# Minibinder substitutions against a gene transfer agent family protein

The target was a gene transfer agent family protein from Stappiaceae.

Target sequence: MMRPANKTRGEVALKLGTHDLILCAEMARIEQLEEATGGMNLVALIAALQGRKMSTVKAALICLCIEGDAEKAWSAQFPGVTHVIPAAEAVLAALVPGDEPGEADAGAENG

Starting binder, 65 residues: SEAIVQEIYAEALRRYPHLSPENRLFLLLSLRVFANMNRGEKDPEKMREKLRRLVERLYRRYFAQ

Predicted starting complex, target first:
Amino acid sequence: MMRPANKTRGEVALKLGTHDLILCAEMARIEQLEEATGGMNLVALIAALQGRKMSTVKAALICLCIEGDAEKAWSAQFPGVTHVIPAAEAVLAALVPGDEPGEADAGAENG
Amino acid sequence: SEAIVQEIYAEALRRYPHLSPENRLFLLLSLRVFANMNRGEKDPEKMREKLRRLVERLYRRYFAQ
Repeated sequence: MMRPANKTRGEVALKLGTHDLILCAEMARIEQLEEATGGMNLVALIAALQGRKMSTVKAALICLCIEGDAEKAWSAQFPGVTHVIPAAEAVLAALVPGDEPGEADAGAENG
Repeated sequence: SEAIVQEIYAEALRRYPHLSPENRLFLLLSLRVFANMNRGEKDPEKMREKLRRLVERLYRRYFAQ
């Protein structure tokens, strides 16, 4: 069961093969990710994700996933990793959320 | 481009002078990631606007205490 990602809340949709996931970088999930990586802070996490470090991408995918089965999606991939790049990009997009379409311009309605 | 990123980064440091060195570096890296994701945006005014909004979103989510 898959719902559209709510970009206003910073949610990011990701499709890995047949698996649909929604990611969100909520504070509690970031704390879980720091623990899962043995204490990597946000700077180290961003750098590792930019470098496509597989263990960090996997941990981030699992910790930030709010919809879908990230562990199953990750385990279904072949070694060598045509999915690591899009997963890393989605995790980075969750940590550095994009602007929602039209929300900044919607403020003009208040006149 | 990197020039716009550096401009917005400097604005952000002036606005939030108490950010730790670690948080300043996170902010800079985040601006670079975002600018690269949006490198097809040719209008520098729109890019500045998006980067300024990003600074505010990042501050509220990660730095406000």

All structures and outcomes here are computed predictions, with no measured affinity behind them.

Candidate 1. L29P, in the binder's second helix, scored below the starting design. L29 had rested against target I46, and the proline variant could not be placed reliably on the target. Proline lacks the backbone NH that a helix needs, so it probably distorted this one. The starting design remained the running best.

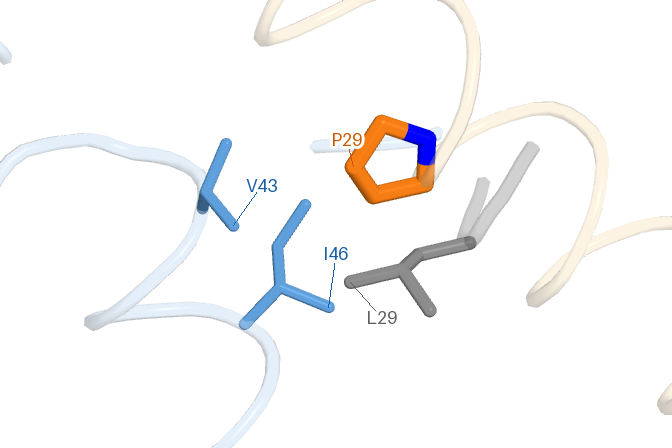
L29P beside target V43 and I46, with the old side chain in gray, the new one in orange and target residues in blue. Here and below, any dashes link polar atoms that lie close in one sampled model; some don't hold up in repeat predictions, and the text doesn't count them.

Candidate 2. M37R, further along helix 2, was more likely to bind, by the model, and became the running best. Methionine had touched target L92 and A93. Arginine kept the A93 contact and hydrogen-bonded to the backbone of target L92 and V96. Its long stem and polar tip appeared to suit a spot offering both a nonpolar surface and backbone carbonyls.

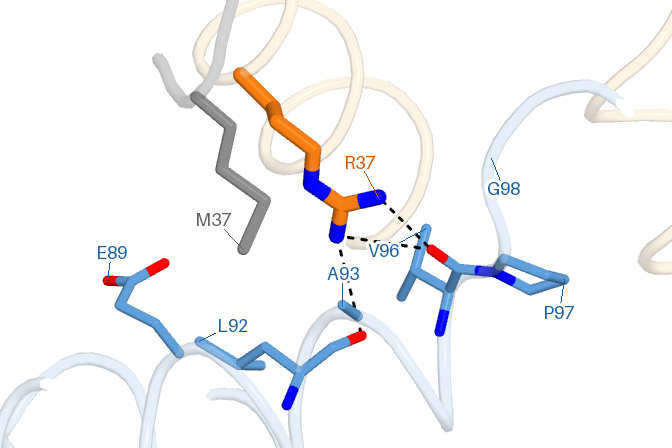
M37R with target L92, A93, V96 and their neighbours.

Candidate 3. L29I was far inferior to the running best by the score and was dropped. Leucine had contacted target V43 and I46, whereas the isoleucine variant had no dependable binding geometry. The two side chains match in size and differ in branching, and the contacts did not explain so large a loss.

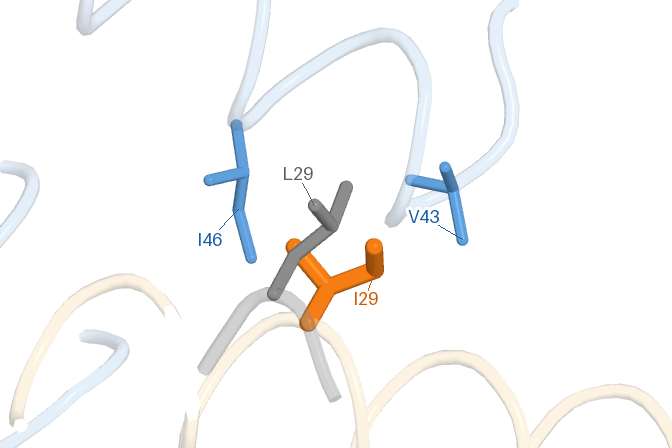
L29I near target V43 and I46.

Candidate 4. With S30F/Y62F, predicted affinity decreased sharply, and the pair was discarded. Binder S30 had sat against target V96. Y62, in helix 3, had lain against target M27, I30 and L42 and hydrogen-bonded to the backbone of L95. The variant's placement was uncertain. Added bulk at position 30 or the missing hydroxyl at 62 could each have been responsible.

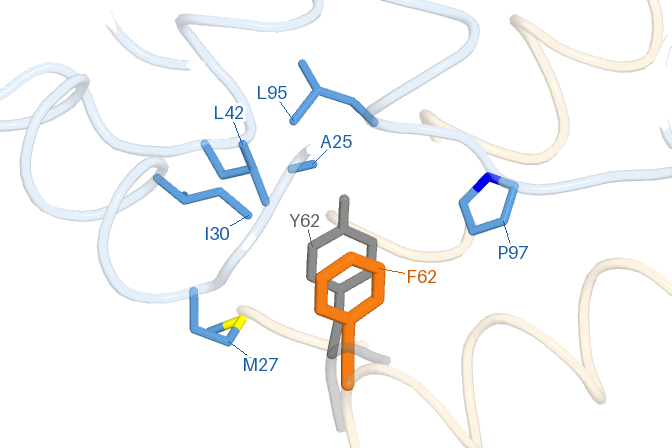
Y62F among target M27, I30, L42 and L95.

Candidate 5. R32G, in helix 2, scored above the running best and replaced it. Neither residue made lasting contact with the target. Elsewhere, binder R61 gained a hydrogen bond to the backbone of target A25, while binder R53 lost a salt bridge to target E103. Glycine usually destabilizes helices, so the benefit was presumably indirect, and these shifts did not clearly account for it.

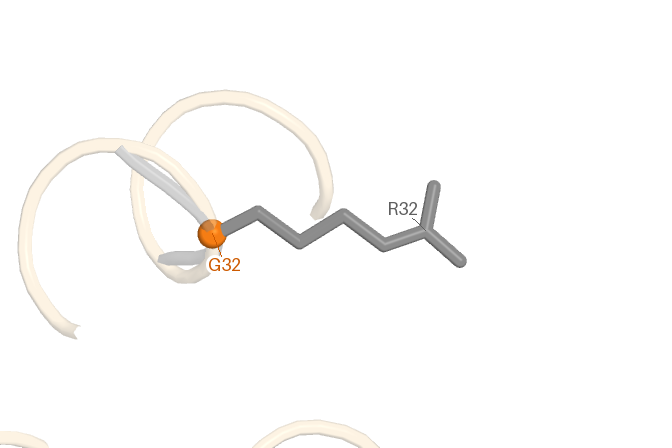
R32G, with no target residue close enough to be drawn.

Candidate 6. K46I, in the binder's helix 3, was less likely to bind, by the model, and was not kept. Neither lysine nor isoleucine engaged the target consistently, so the contacts offered no explanation. Isoleucine may simply have been a poorer fit for the binder's own helix.

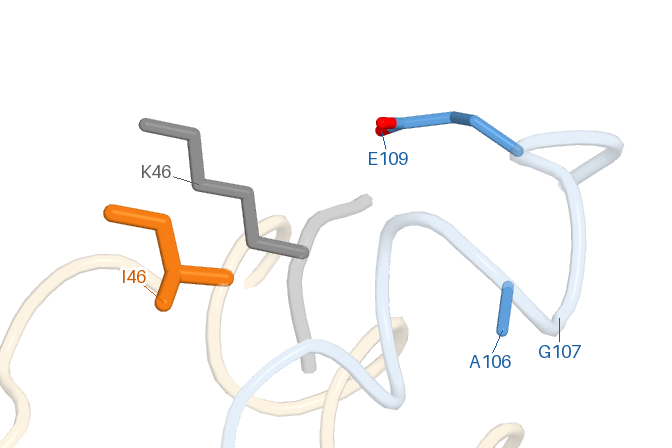
K46I with target A106, G107 and E109.

Candidate 7. E22K, early in helix 2, scored far below the running best and was set aside. Glutamate had touched target N41 and hydrogen-bonded to it, and with lysine the model found no trustworthy arrangement of the complex. A lysine side chain cannot accept a hydrogen bond as a carboxylate does, which may have mattered along with the reversed charge.

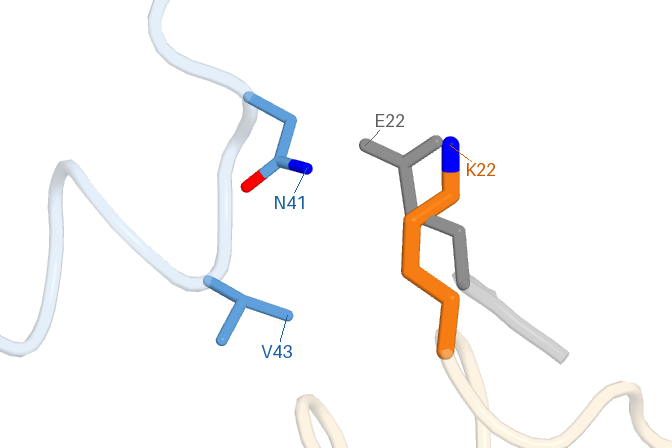
E22K beside target N41 and V43.

Candidate 8. L29W made the design much less likely to bind, by the model, and was rejected. Leucine had fitted against target V43 and I46, but the tryptophan variant could not be positioned with any certainty. The double ring was probably too large for the space between the binder and this target helix.

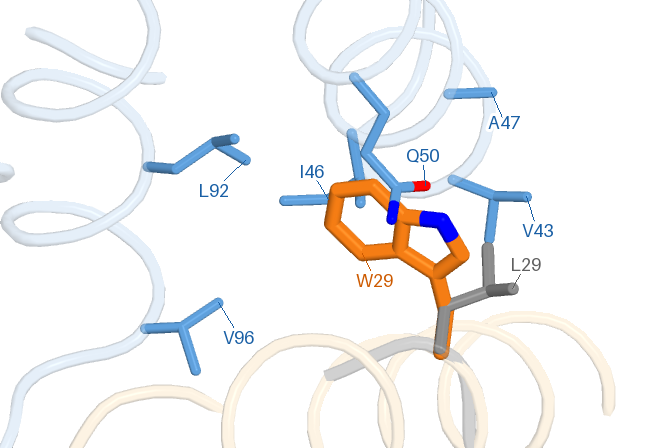
L29W laid onto the earlier design's pose, with target V43, I46, A47 and Q50.

Candidate 9. L54H, in helix 3, was far inferior by the score, leaving the running best unchanged. Leucine had made a hydrophobic contact with target V96, and the histidine variant lacked a well-defined docking position. A flat, polar ring was likely a poor partner for that valine.

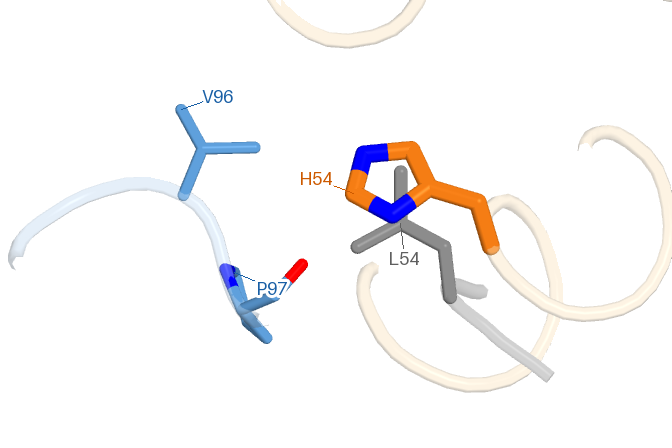
L54H next to target V96 and P97.

Candidate 10. With L25E/F26L, both in helix 2, predicted affinity increased, and the pair was carried forward. Binder E25 still touched target V43, as leucine had, presumably through its methylene groups. F26 had contacted target L42 and I46, while L26 contacted L42 and V43. Binder V33 also gained a contact with target V96. The helix may have settled more closely onto the target, but neither substitution could be credited alone.

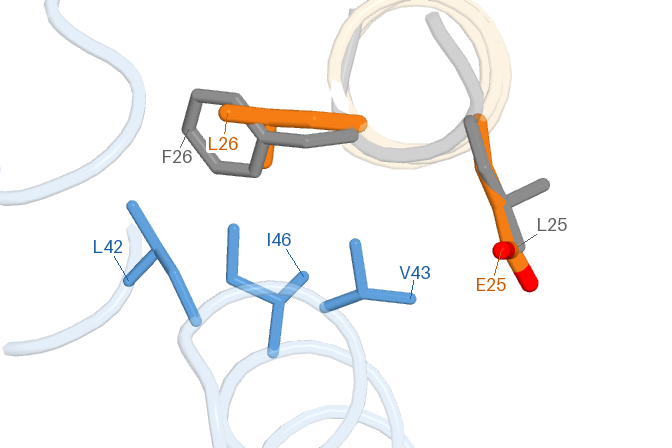
L25E/F26L with target L42, V43 and I46.

Candidate 11. L29Y scored far below the new running best and was dropped. Leucine had touched target V43 and I46, but tyrosine reached only V43. Binder R57 also lost its hydrogen bond to the backbone of target P97, its contact with G98 and its salt bridge to D99. The ring seemed to shift the binder enough to disturb helix 3 as well.

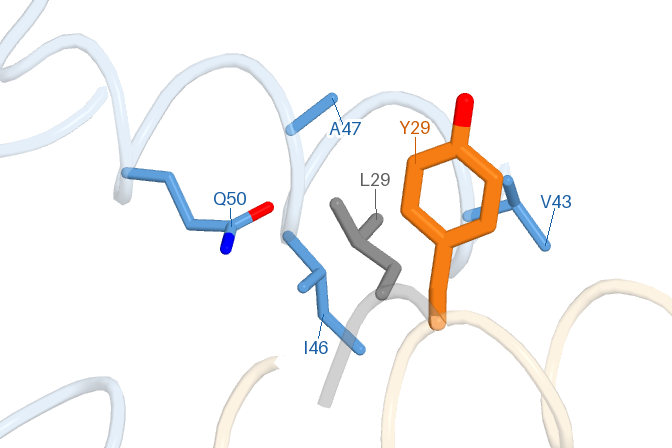
L29Y with target V43, I46, A47 and Q50.

Candidate 12. L29V/R57Y lowered predicted affinity greatly and was not retained. Valine kept the contact with target I46 but lost V43. R57, in helix 3, had hydrogen-bonded to the backbone of target P97 and G98 and formed salt bridges with D99 and E103, whereas tyrosine merely leaned on P97. Removing a positive charge from this acidic stretch was a plausible cause, though its effect could not be separated from that of L29V.

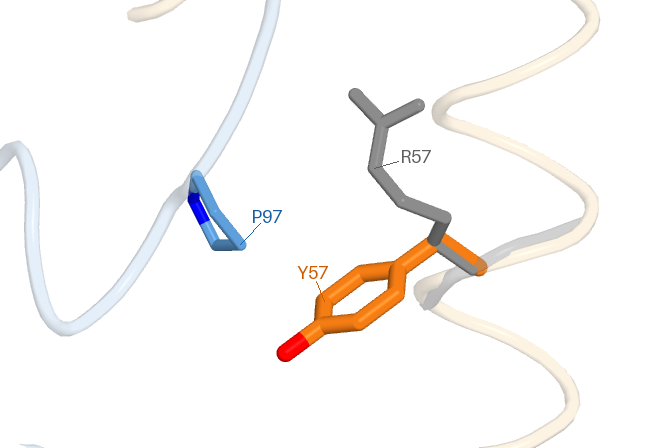
R57Y with target P97, the old binder laid onto the new pose.

Candidate 13. R60N, in helix 3, was inferior by the score, and the running best stood. Arginine had formed a salt bridge with target E103, while asparagine made no persistent target contact. The shorter, neutral side chain apparently could not replace that charge pairing.

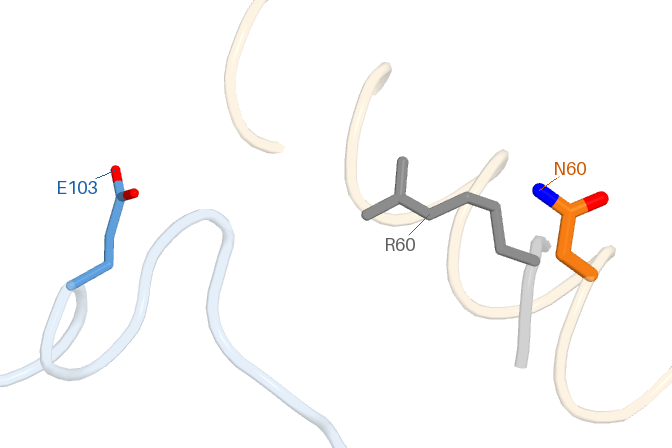
R60N with target E103.

Candidate 14. L29I was this time superior by the score and became the running best. Leucine had contacted target V43 and I46, and isoleucine moved along that helix to I46 and A47. The same substitution had fared far worse in candidate 3, before R32G and L25E/F26L were present. Those changes may have created a fit for a side chain that branches nearer the backbone, although which of them mattered was not established.

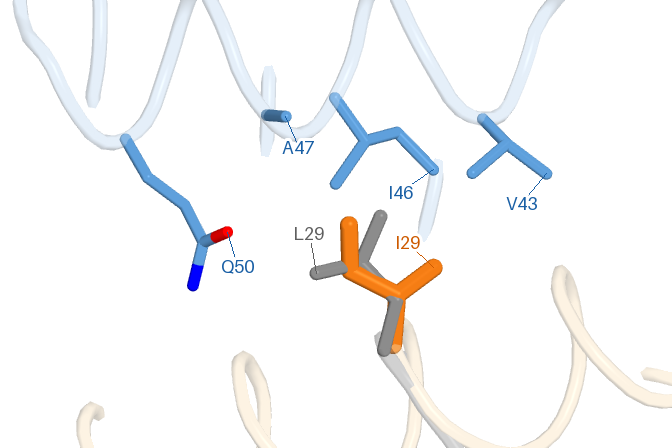
L29I with target V43, I46, A47 and Q50.

Candidate 15. R61V, in helix 3, was much less likely to bind, by the model, and was discarded. Arginine had hydrogen-bonded to the backbone of target A94, and valine had no stable contact. With neither the reach nor a side-chain donor, valine probably left this end of the helix less well anchored.

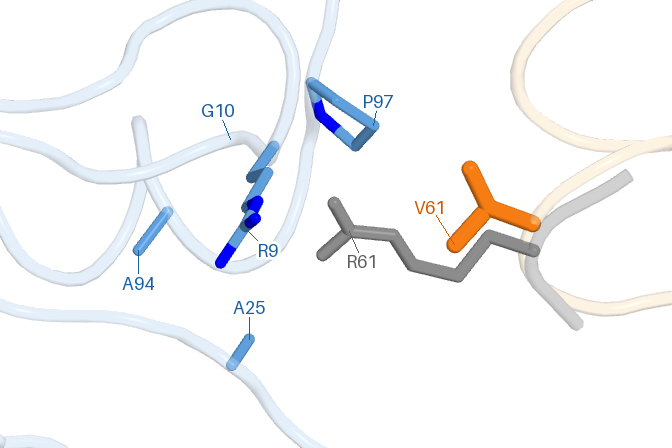
R61V with target A25, A94 and P97.

Candidate 16. I29L/V33I scored far below the running best and was rejected. Position 29 returned from target I46 and A47 to V43 and I46. Position 33 kept target Q50 and V96 but lost L92. Binder R37 lost its hydrogen bond to the L92 backbone and its contact with A93. Binder L54 slid from target V96 to P97, and binder K50 came to touch target D99. The extra carbon at 33 may have displaced the binder, but the reversal at 29 could also have contributed.

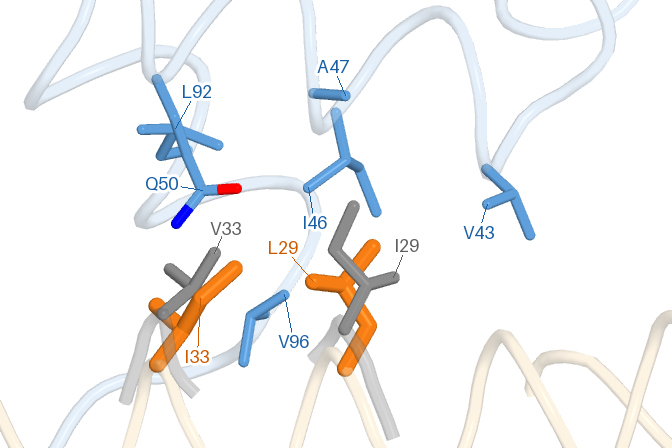
I29L/V33I with target V43, I46, A47, Q50, L92 and V96.

Candidate 17. With S30L, predicted affinity fell steeply, and the serine was kept. S30 had sat against target V96, and the leucine variant gave no reliable model of the complex. Although leucine suits a valine neighbour chemically, there was probably no room for it.

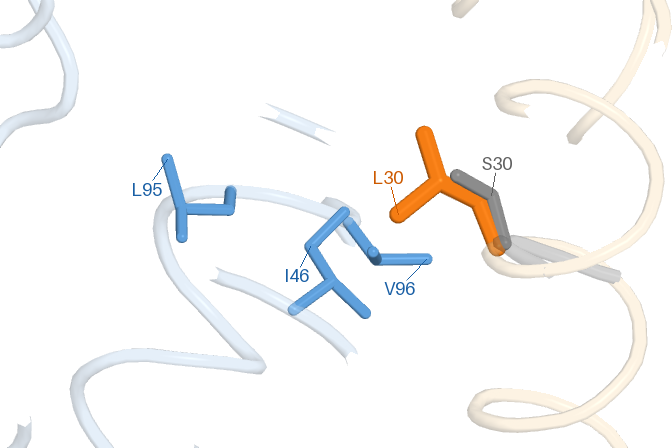
S30L laid onto the earlier design's pose, with target I46, L95 and V96.

Candidate 18. S30W was far inferior by the score and was also dropped. In place of serine's close contact with target V96, tryptophan left the binder's position unresolved. This again suggested a tight space at position 30.

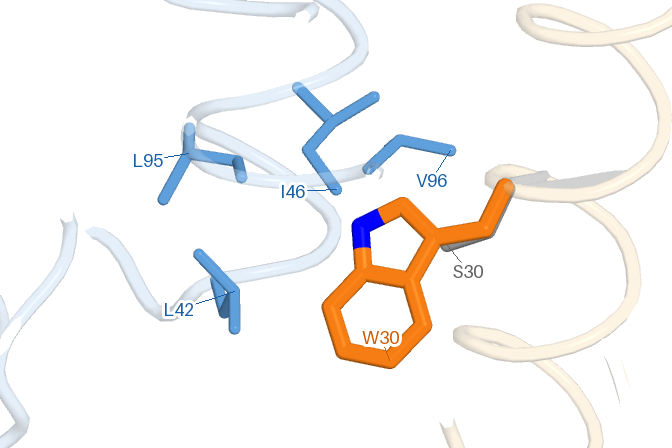
S30W laid onto the earlier design's pose, with target L42, I46, L95 and V96.

Candidate 19. I29Y/S30Y was far less likely to bind, by the model, and was not adopted. Binder I29 had contacted target I46 and A47, and binder S30 target V96. With two tyrosines, no convincing complex emerged. Crowding at either position would fit the earlier results with large side chains.

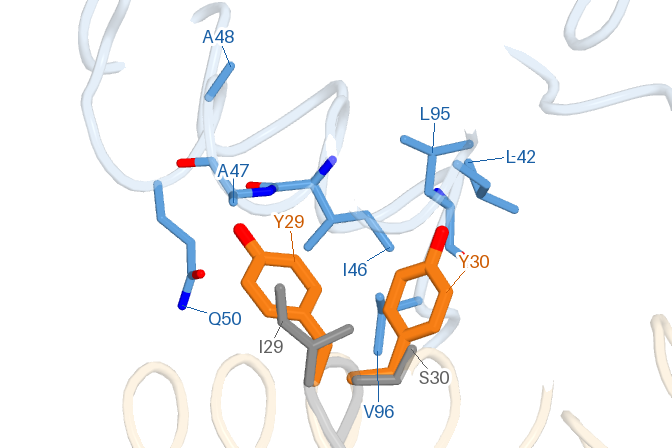
I29Y/S30Y laid onto the earlier design's pose, with target I46, A47, Q50, L95 and V96.

The best design overall was candidate 14, carrying L25E/F26L/L29I/R32G/M37R. It scored far above the starting design, and its interface was predicted with confidence.

Final binder: SEAIVQEIYAEALRRYPHLSPENRELLLISLGVFANRNRGEKDPEKMREKLRRLVERLYRRYFAQ

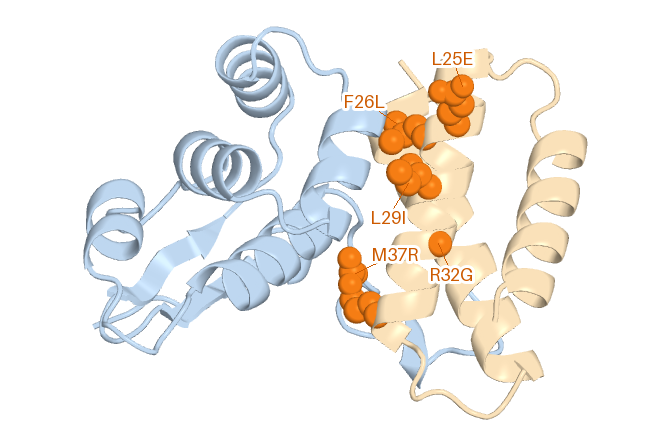
The whole final complex, with the target in pale blue, the binder in pale orange and side chains that differ from the start as orange spheres.

The predictions favored a close hydrophobic fit at the centre of this interface. Binder L26, I29 and V33 covered target L42, V43, I46, A47, Q50 and L92, with E25 tolerated against V43. Binder S30, V33 and L54 surrounded target V96. Position 29 did best with a medium aliphatic side chain, leucine or isoleucine depending on the other substitutions, and position 30 with the small serine. Binder Y62 combined a ring against target M27, I30 and L42 with a hydrogen bond to the L95 backbone, though it was never changed alone.

Around that centre, the predictions favored arginines. Binder R37, R57 and R61 reached the target backbone between L92 and G98, while R53 and R57 paired with target D99, and R57 also with E103. Keeping R60 was preferred too, although its salt bridge was not among the final contacts. The changes to avoid, by the model, were proline or aromatic rings at binder position 29, bulk at 30, histidine at 54, lysine at 22, isoleucine at 46 and the loss of the arginines that face the target from helix 3.